Engineer: The target is stress response translation initiation inhibitor YciH from a Thermoproteota archaeon: MGGEFLNSGSEEDIFSIGEILESLDKEQRKIKIRSEKRKFGKDVTVIEGISEESAPEITKHLKSKLACGGTYKNGRIELQGAHKLAVKQILQSLGYPEENIILVD

The starting nanobody, numbered sequentially like the target: DVQLVESGGGLVQPGGSLRLSCAASESVSIFLYMAWYRQGPGEQRELVAVISNNGRTYYADSVKGRFTISRDNAKNMVYLLMSNLRPEDTAVYYCNRLGGDPWGQGTQVTVSS

A model of the two together, with the target as the first chain:
Amino acid sequence: MGGEFLNSGSEEDIFSIGEILESLDKEQRKIKIRSEKRKFGKDVTVIEGISEESAPEITKHLKSKLACGGTYKNGRIELQGAHKLAVKQILQSLGYPEENIILVD
Amino acid sequence: DVQLVESGGGLVQPGGSLRLSCAASESVSIFLYMAWYRQGPGEQRELVAVISNNGRTYYADSVKGRFTISRDNAKNMVYLLMSNLRPEDTAVYYCNRLGGDPWGQGTQVTVSS
């Protein structure tokens, strides 16, 4: 078993989720979240790896949840401010597995 | 928090068909996976079908070939088309994101001869 992972929900549902994810998206793309500094030391959070179908609505969702500006273009979501950890948490709440979310630099 | 409203259940004869609908308070396209579950009398809630945001699907063995999950992002809806229904399919059906909380009220499907 190798872990102390216990959930308050149904244990069968939790283990089944892993098998279902494996069957659905065997080569799922990694999501990369990084911080960048822009002019005048302003921070920007950049997210890559979200599908083009989902990214417009996810951008709107992130902007609302974080009360920040942002845009989606050319496969990248850019958010004003330093939100790397908050974005990771929000993406996990949308069903993105933690092991597929990579915090960069 | 997402609010989920299931509808389309009813009383149907064996061999019949129903289409269940799920309306969500958030855009369903933001969730990586949406799913249908069911809970029969005195049973645990079980997963029936899953659809990913790229359209790939998973079905429990008990419903393969009879049920079809789909979604319509423009209408913000998730569907479960149920065909060739059997008495064993009698249950309350729930829509949710995969592994999510909270749950809606569900929609009752009763298959009776």

Analyst: All structures and binding changes here are computed predictions, not measurements.

Engineer: Round 1 gives the binder p.Tyr33Val and p.Asn54His. Tyr33 in CDR1 rests against target Leu21 and Leu24 and hydrogen-bonds to Asp25, which CDR2's Asn54 grazes. Beneficial, detrimental or neutral?

Analyst: Predicted detrimental, so the start remains our reference, the best design so far. No reliable binding arrangement emerges. Valine lacks tyrosine's reach and hydroxyl, a plausible cause, though His54 may contribute.

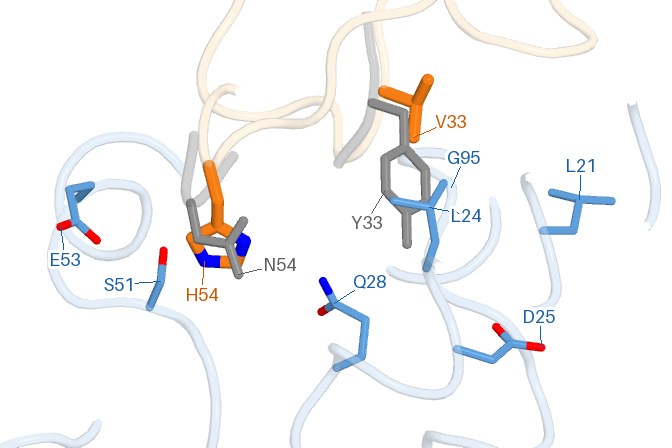
Binder p.Tyr33Val and p.Asn54His near target Leu21, Leu24 and Asp25, with old side chains gray, new ones orange and target residues blue. Each close-up shows one of several predicted models, with close polar atoms joined by dashes; the description keeps to bonds found in a majority of the models.

Engineer: Round 2 tries p.Ser27Asp in CDR1 and p.Leu98Phe in CDR3. Ser27 touches target Glu57, and Leu98 target Leu21. What happens to the complex's strength?

Analyst: It is predicted to weaken. Phe98 adds target Ile17, but Asp27 puts negative charge beside Glu57, and binder Ser29 loses its backbone hydrogen bond to target Ser54. Repulsion may contribute.

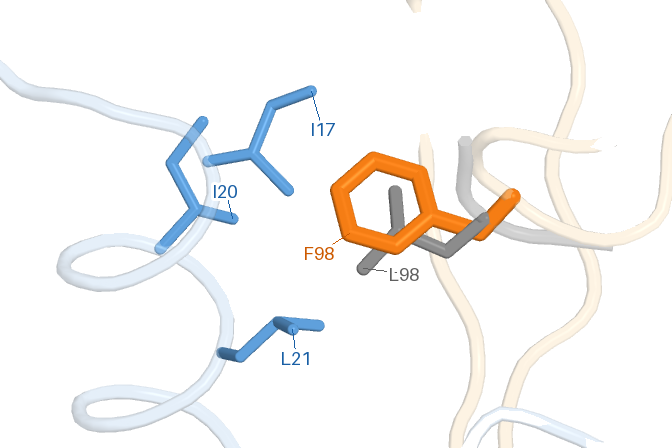
Binder p.Leu98Phe with target Ile17, Ile20 and Leu21.

Engineer: Round 3 makes p.Asn53Trp and p.Thr57Ala in CDR2. Asn53 hydrogen-bonds to target Ser54 and Tyr96; Thr57 skims target Leu24. Help, hindrance or neither?

Analyst: A predicted hindrance, with no dependable placement. Bulky tryptophan probably cannot reproduce the small amide's bonds, though the substitutions aren't separated.

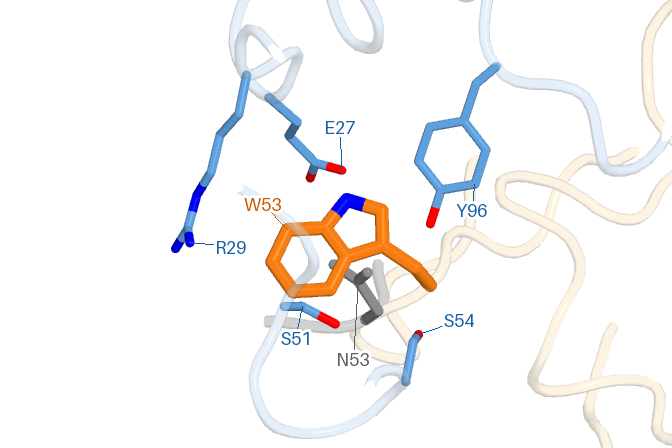
Binder p.Asn53Trp with target Ser51, Ser54 and Tyr96.

Engineer: Round 4 brings p.Ser52Asn and p.Tyr58Met in CDR2. Ser52 brushes target Asp25; Tyr58 lies against target Ile20 and Leu24. Harmful or helpful?

Analyst: Neither; roughly neutral in the prediction, so the reference stays. Asn52 has no consistent partner, while Met58 keeps tyrosine's contacts, suggesting the ring is dispensable.

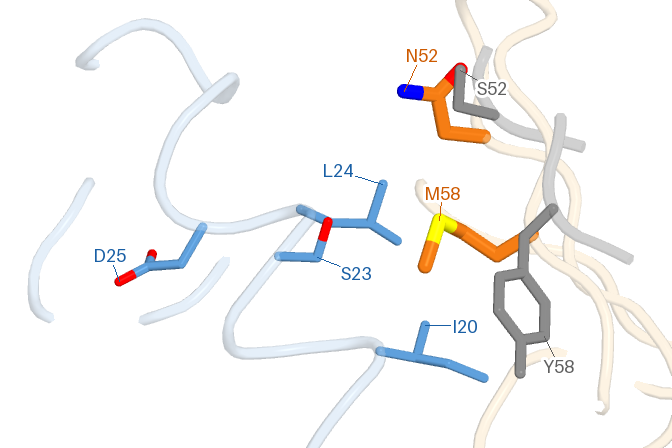
Binder p.Tyr58Met and p.Ser52Asn with target Ile20, Leu24 and Asp25.

Engineer: Round 5 pairs p.Ile30Lys with p.Tyr33Ile. CDR1's Ile30 nestles among target Glu57, Ile58, His61 and Leu94; Tyr33 holds the target's Leu21–Asp25 stretch. Does binding strengthen?

Analyst: No, predicted binding gets much weaker, and the arrangement is uncertain. Lysine brings charge to a partly hydrophobic site, while isoleucine cannot supply tyrosine's hydrogen bond. Either could matter.

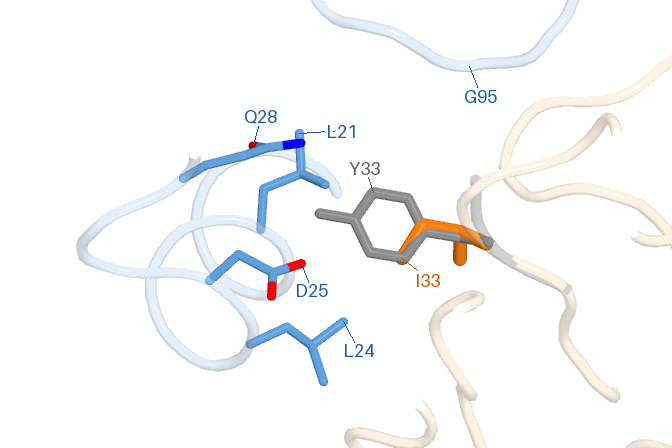
Binder p.Tyr33Ile, overlaid on the earlier pose, with target Leu21, Leu24 and Asp25.

Engineer: Round 6 combines p.Leu32Arg with p.Tyr33Ile, again removing that tyrosine. CDR1's Leu32 contacts target Gly95 and Tyr96 and bonds backbone to backbone with Leu94. Which label fits?

Analyst: Strongly detrimental, by prediction, with no trustworthy docking. Arginine may suit this loop poorly, but losing Tyr33 could be enough.

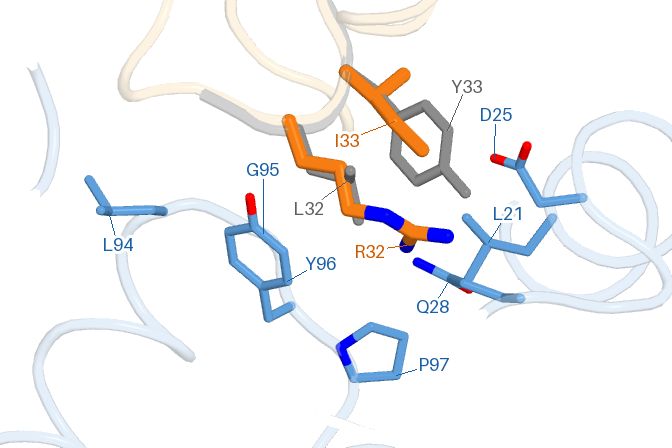
Binder p.Leu32Arg and p.Tyr33Ile, overlaid on the earlier pose, with target Asp25, Leu94, Gly95 and Tyr96.

Engineer: Round 7 changes CDR1 with p.Ser27Tyr, p.Ile30Ser and p.Phe31Met. Ser27 meets target Glu57, Ile30 spans that helix and Leu94, and Phe31 also touches Leu94. What does this do to the complex?

Analyst: It greatly weakens it in the model, leaving the placement unresolved. Small, polar Ser30 probably leaves hydrophobic surface uncovered, though the blame may be shared.

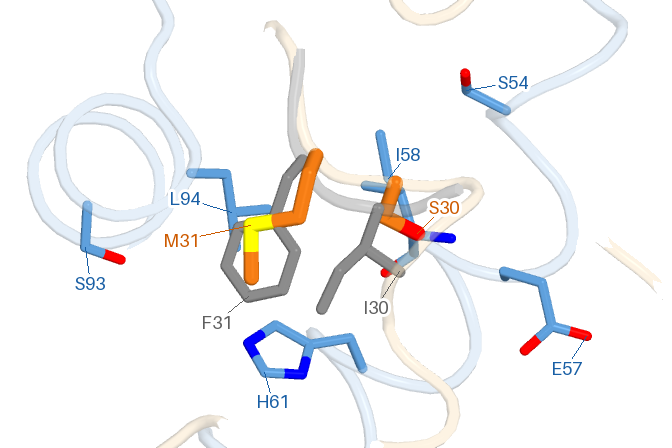
Binder p.Ile30Ser and p.Phe31Met, overlaid on the earlier pose, with target Glu57, Ile58, His61 and Leu94.

Engineer: Round 8 has p.Ser52Ile and p.Asn53Lys. Ser52 is just within reach of target Asp25; Asn53 bonds to target Ser54 and Tyr96. Your verdict?

Analyst: A large predicted hindrance, without a credible arrangement. Asparagine both donates and accepts hydrogen bonds, whereas the longer lysine only donates. That may matter, as may Ile52.

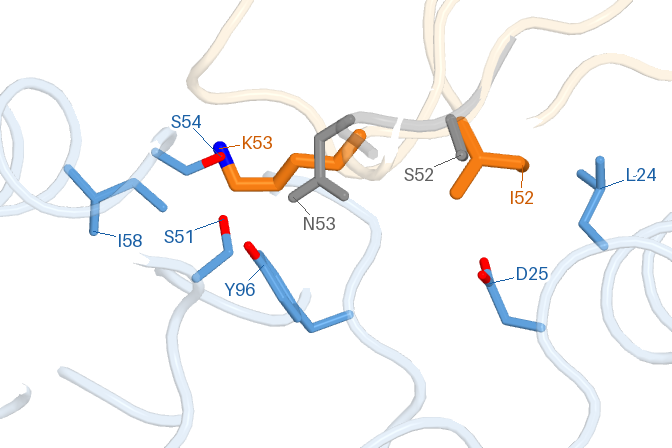
Binder p.Asn53Lys and p.Ser52Ile, overlaid on the earlier pose, with target Asp25, Ser54 and Tyr96.

Engineer: Round 9 tries p.Ser29His, p.Ile30Trp and p.Tyr33Thr in CDR1. Ser29's backbone bonds to target Ser54, Ile30 sits by target Ile58 and Leu94, and Tyr33 by target Leu21 and Asp25. Helpful or harmful?

Analyst: Very harmful, as computed, and no placement is convincing. Charged, small and bulky replacements for Ile30 have all accompanied losses, suggesting a close fit, but Tyr33 is also missing here.

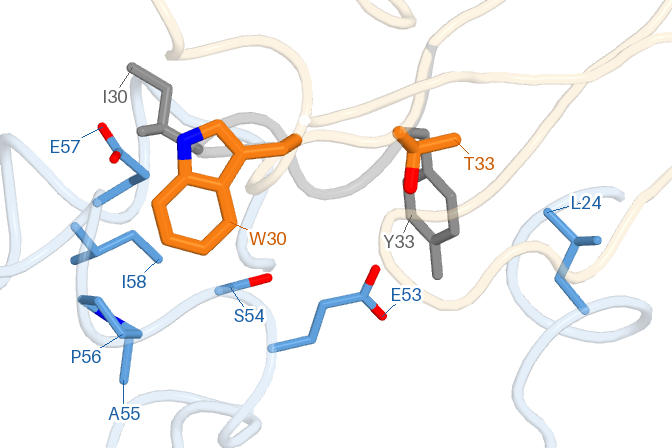
Binder p.Ile30Trp and p.Tyr33Thr, overlaid on the earlier pose, with target Leu24, Glu57 and Ile58.

Engineer: Round 10 makes p.Ser52Trp and p.Thr57Gln, whose old side chains graze target Asp25 and Leu24 respectively. Is binding stronger?

Analyst: No, predicted binding stays about the same, and the reference stands. Trp52 reaches target Leu24 and Gln28; Gln57 finds no lasting partner. Binder Tyr37 picks up target Ile17, but binder Ser27 and Val50 lose contacts, perhaps cancelling the gains.

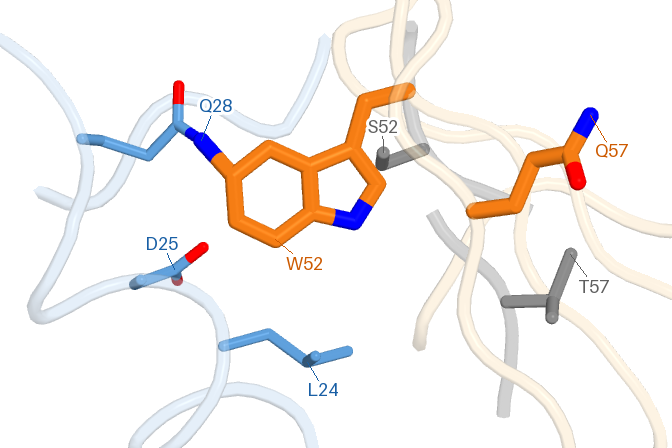
Binder p.Ser52Trp and p.Thr57Gln with target Leu24, Asp25 and Gln28.

Engineer: Round 11 tries p.Leu32Ile and p.Arg97Phe. Leu32 lines the target's Leu94–Tyr96 stretch; CDR3's Arg97 hydrogen-bonds to target Ser93's backbone. Beneficial, detrimental or neutral?

Analyst: Predicted neutral, so neither is kept. Ile32 retains target Gly95 and Tyr96 and adds Gln28, but loses the backbone bond. Phe97 only skims Ser93, so arginine's bond seems expendable.

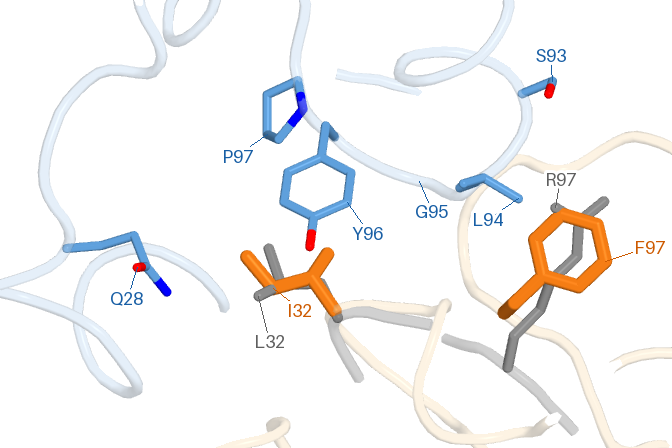
Binder p.Leu32Ile and p.Arg97Phe with target Gln28, Ser93, Gly95 and Tyr96.

Engineer: Round 12 introduces p.Tyr33Glu, p.Ser52Tyr and p.Thr57Ile. Tyr33 covers target Leu21 and Leu24 and bonds to Asp25; the other two lightly touch that helix. What becomes of the complex?

Analyst: It is predicted to weaken sharply, with no reliable docking. Glu33 would put negative charge near Asp25 and the leucines, a likely problem, though not isolated.

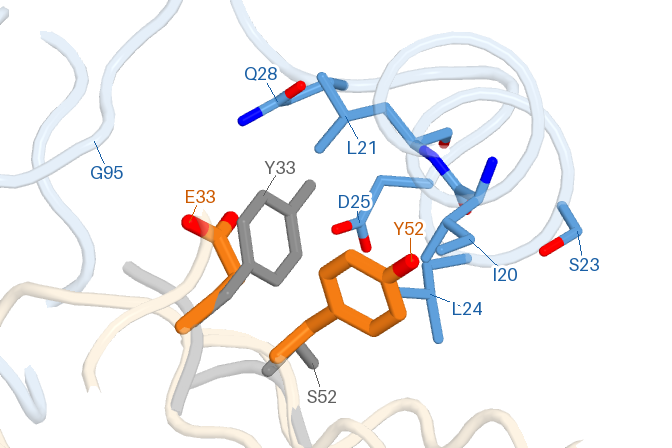
Binder p.Tyr33Glu and p.Ser52Tyr, overlaid on the earlier pose, with target Leu21, Leu24 and Asp25.

Engineer: Round 13 combines p.Phe31Asn, p.Tyr58Asp and p.Leu98Phe. Phe31 contacts target Leu94, Tyr58 target Ile20 and Leu24, and Leu98 target Leu21. Help or hindrance?

Analyst: Neither, really, in the prediction; the reference holds. The binder repositions, with Asp58 and Phe98 keeping the old partners and Asn31 brushing target Ser93 and Leu94. Framework Leu47 gains target Ile17 while binder Ser27 and Ser29 lose contacts, possibly an even trade.

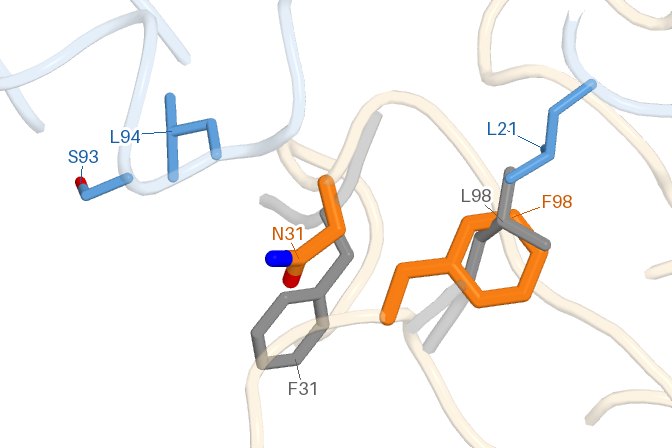
Binder p.Leu98Phe and p.Phe31Asn, with the old binder overlaid on the new pose, beside target Leu21, Ser93 and Leu94.

Engineer: Round 14 pairs p.Phe31Ser with p.Leu98Phe, replacing the side chains against target Leu94 and Leu21 respectively. Harmful or helpful?

Analyst: Predicted very harmful, with the arrangement in doubt. Uncovering Leu94 might hurt, but round 13 tolerates a similar change, so the contacts don't explain the difference.

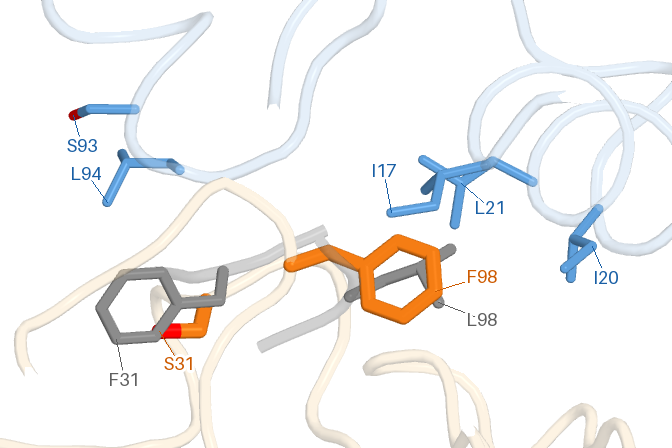
Binder p.Leu98Phe and p.Phe31Ser with target Ile17, Leu21 and Leu94.

Engineer: Round 15 tries p.Leu32Phe and p.Arg97Phe. Leu32 adjoins target Leu94 through Tyr96, and Arg97 bonds to target Ser93. Does binding strengthen?

Analyst: Yes, predicted binding strengthens, and both enter the new reference. Phe32 keeps leucine's contacts, including the backbone bond, and adds target Asp25, Gln28 and Pro97. Binder Phe97 merely grazes Ser93. Round 11 differs only in having Ile32, which points to the ring at 32, probably because it bridges the target's helix and loop.

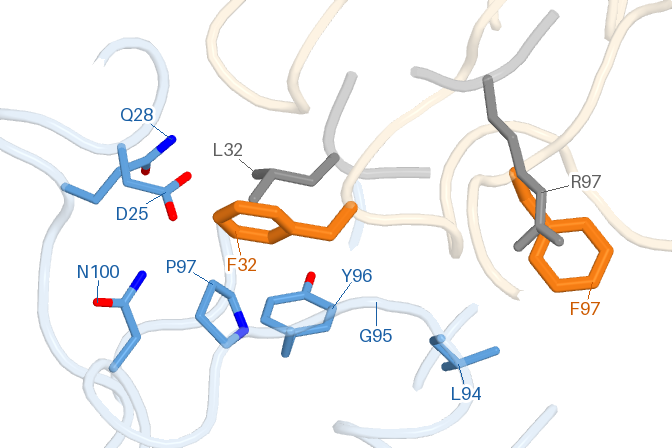
Binder p.Leu32Phe and p.Arg97Phe with target Asp25, Gln28, Gly95, Tyr96 and Pro97.

Engineer: Round 16 makes p.Phe32Gly and p.Tyr33Val. Phe32 forms that bridge; Tyr33 contacts target Leu21 and Leu24, bonding to Asp25 and Leu21's backbone. Your label?

Analyst: Predicted detrimental, so both are dropped. Gly32 keeps only the backbone bond. As the binder moves, Val33 bonds to target Gly95 through the backbone and touches Pro97. Binder Ile30, Leu47 and Asn53 gain contacts, apparently too little to replace both rings.

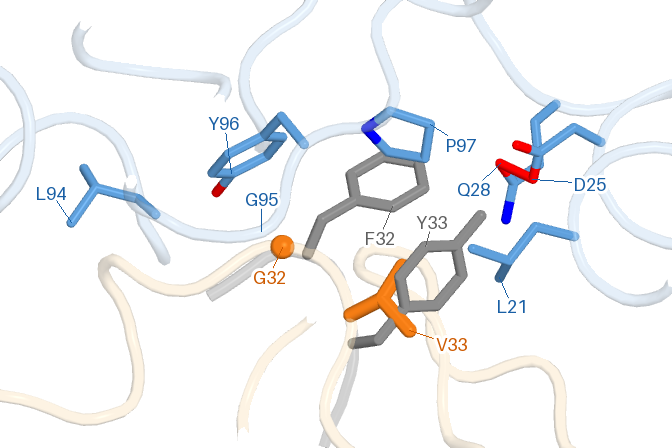
Binder p.Phe32Gly and p.Tyr33Val with target Leu21, Asp25, Gly95 and Pro97.

Engineer: Round 17 brings p.Ser29Ala, p.Thr57Ile and p.Tyr58Gly. Ser29's backbone bonds to target Ser54, Thr57 skims target Leu24, and Tyr58 leans on target Ile20 and Leu24. What happens to binding?

Analyst: It strengthens in the model, and all three join the reference. Ala29 keeps the bond, which needs no side chain. Ile57 and Gly58 touch the target only lightly. The binder resettles: its Val50 leaves target Leu24, its Leu47 meets target Ile17, and its Phe97 meets target Leu94. Removing tyrosine may permit this, but no substitution is isolated.

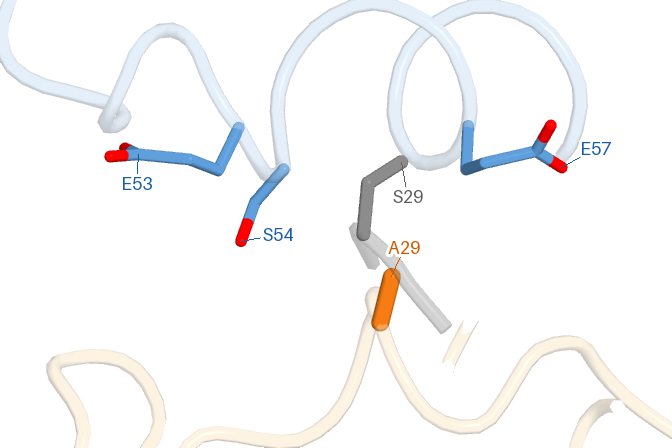
Binder p.Ser29Ala with target Glu53, Ser54 and Glu57.

Engineer: Round 18 tries p.Ala29Tyr and p.Leu98Ile. Ala29 bonds to target Ser54, while Leu98 now brushes target Gln92 through Gly95. Help, hindrance or neither?

Analyst: A predicted help, and both are kept. Tyr29 preserves the bond and lies against target Glu53 and Glu57; Ile98 contacts target Leu21. Binder Ile30 and Tyr33 gain hydrogen bonds involving backbone, to target Tyr96 and Asp25, and Phe32 reaches target Asn100. Fuller surface coverage probably helps, though the credit can't be divided.

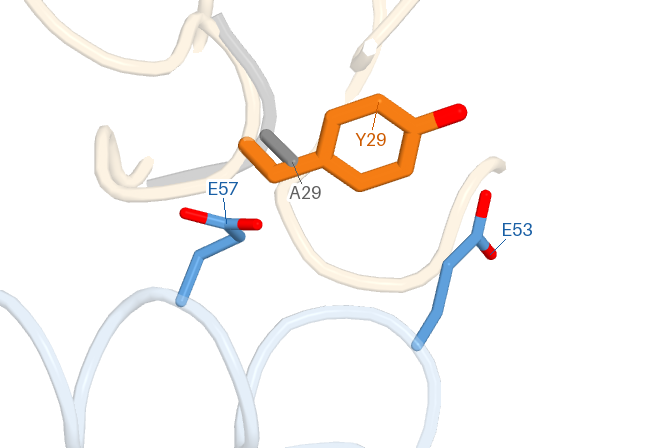
Binder p.Ala29Tyr with target Glu53 and Glu57.

Engineer: Which design is best overall?

Analyst: Round 18's, predicted to bind far better than the start, with a confidently modelled interface. It carries p.Ser29Tyr, p.Leu32Phe, p.Thr57Ile, p.Tyr58Gly, p.Arg97Phe and p.Leu98Ile: DVQLVESGGGLVQPGGSLRLSCAASESVYIFFYMAWYRQGPGEQRELVAVISNNGRIGYADSVKGRFTISRDNAKNMVYLLMSNLRPEDTAVYYCNFIGGDPWGQGTQVTVSS

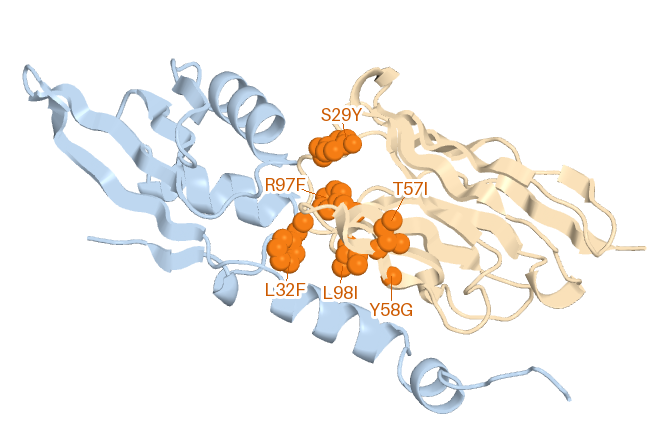
The final complex, with the target pale blue, the binder pale orange and side chains differing from the start as orange spheres.

Engineer: What does this target want from a binder?

Analyst: The predictions favor an interface centered on CDR1: medium-sized, hydrophobic Ile30 against target Ile58 and Leu94, aromatic Phe32 over the target's Gly95–Pro97 loop, and Tyr33 covering target Leu21 and Leu24 while hydrogen-bonding to Asp25. Binder Asn53 supplies compact polar bonding around target Gln28 and Tyr96, and Tyr29 adds a ring beside target Glu53 and Glu57.

Hydrophobic binder residues 47, 50 and 98 gather on target Leu21, and 31 and 97 on Leu94. Binder Arg56 and Arg71 form salt bridges with target Glu27 and Glu53. Binder positions 52, 57 and 58 appear more tolerant.

The predictions argue against replacing Ile30, Tyr33 or Asn53, or placing acidic side chains near target Asp25 or Glu57, although each warning rests on combined substitutions.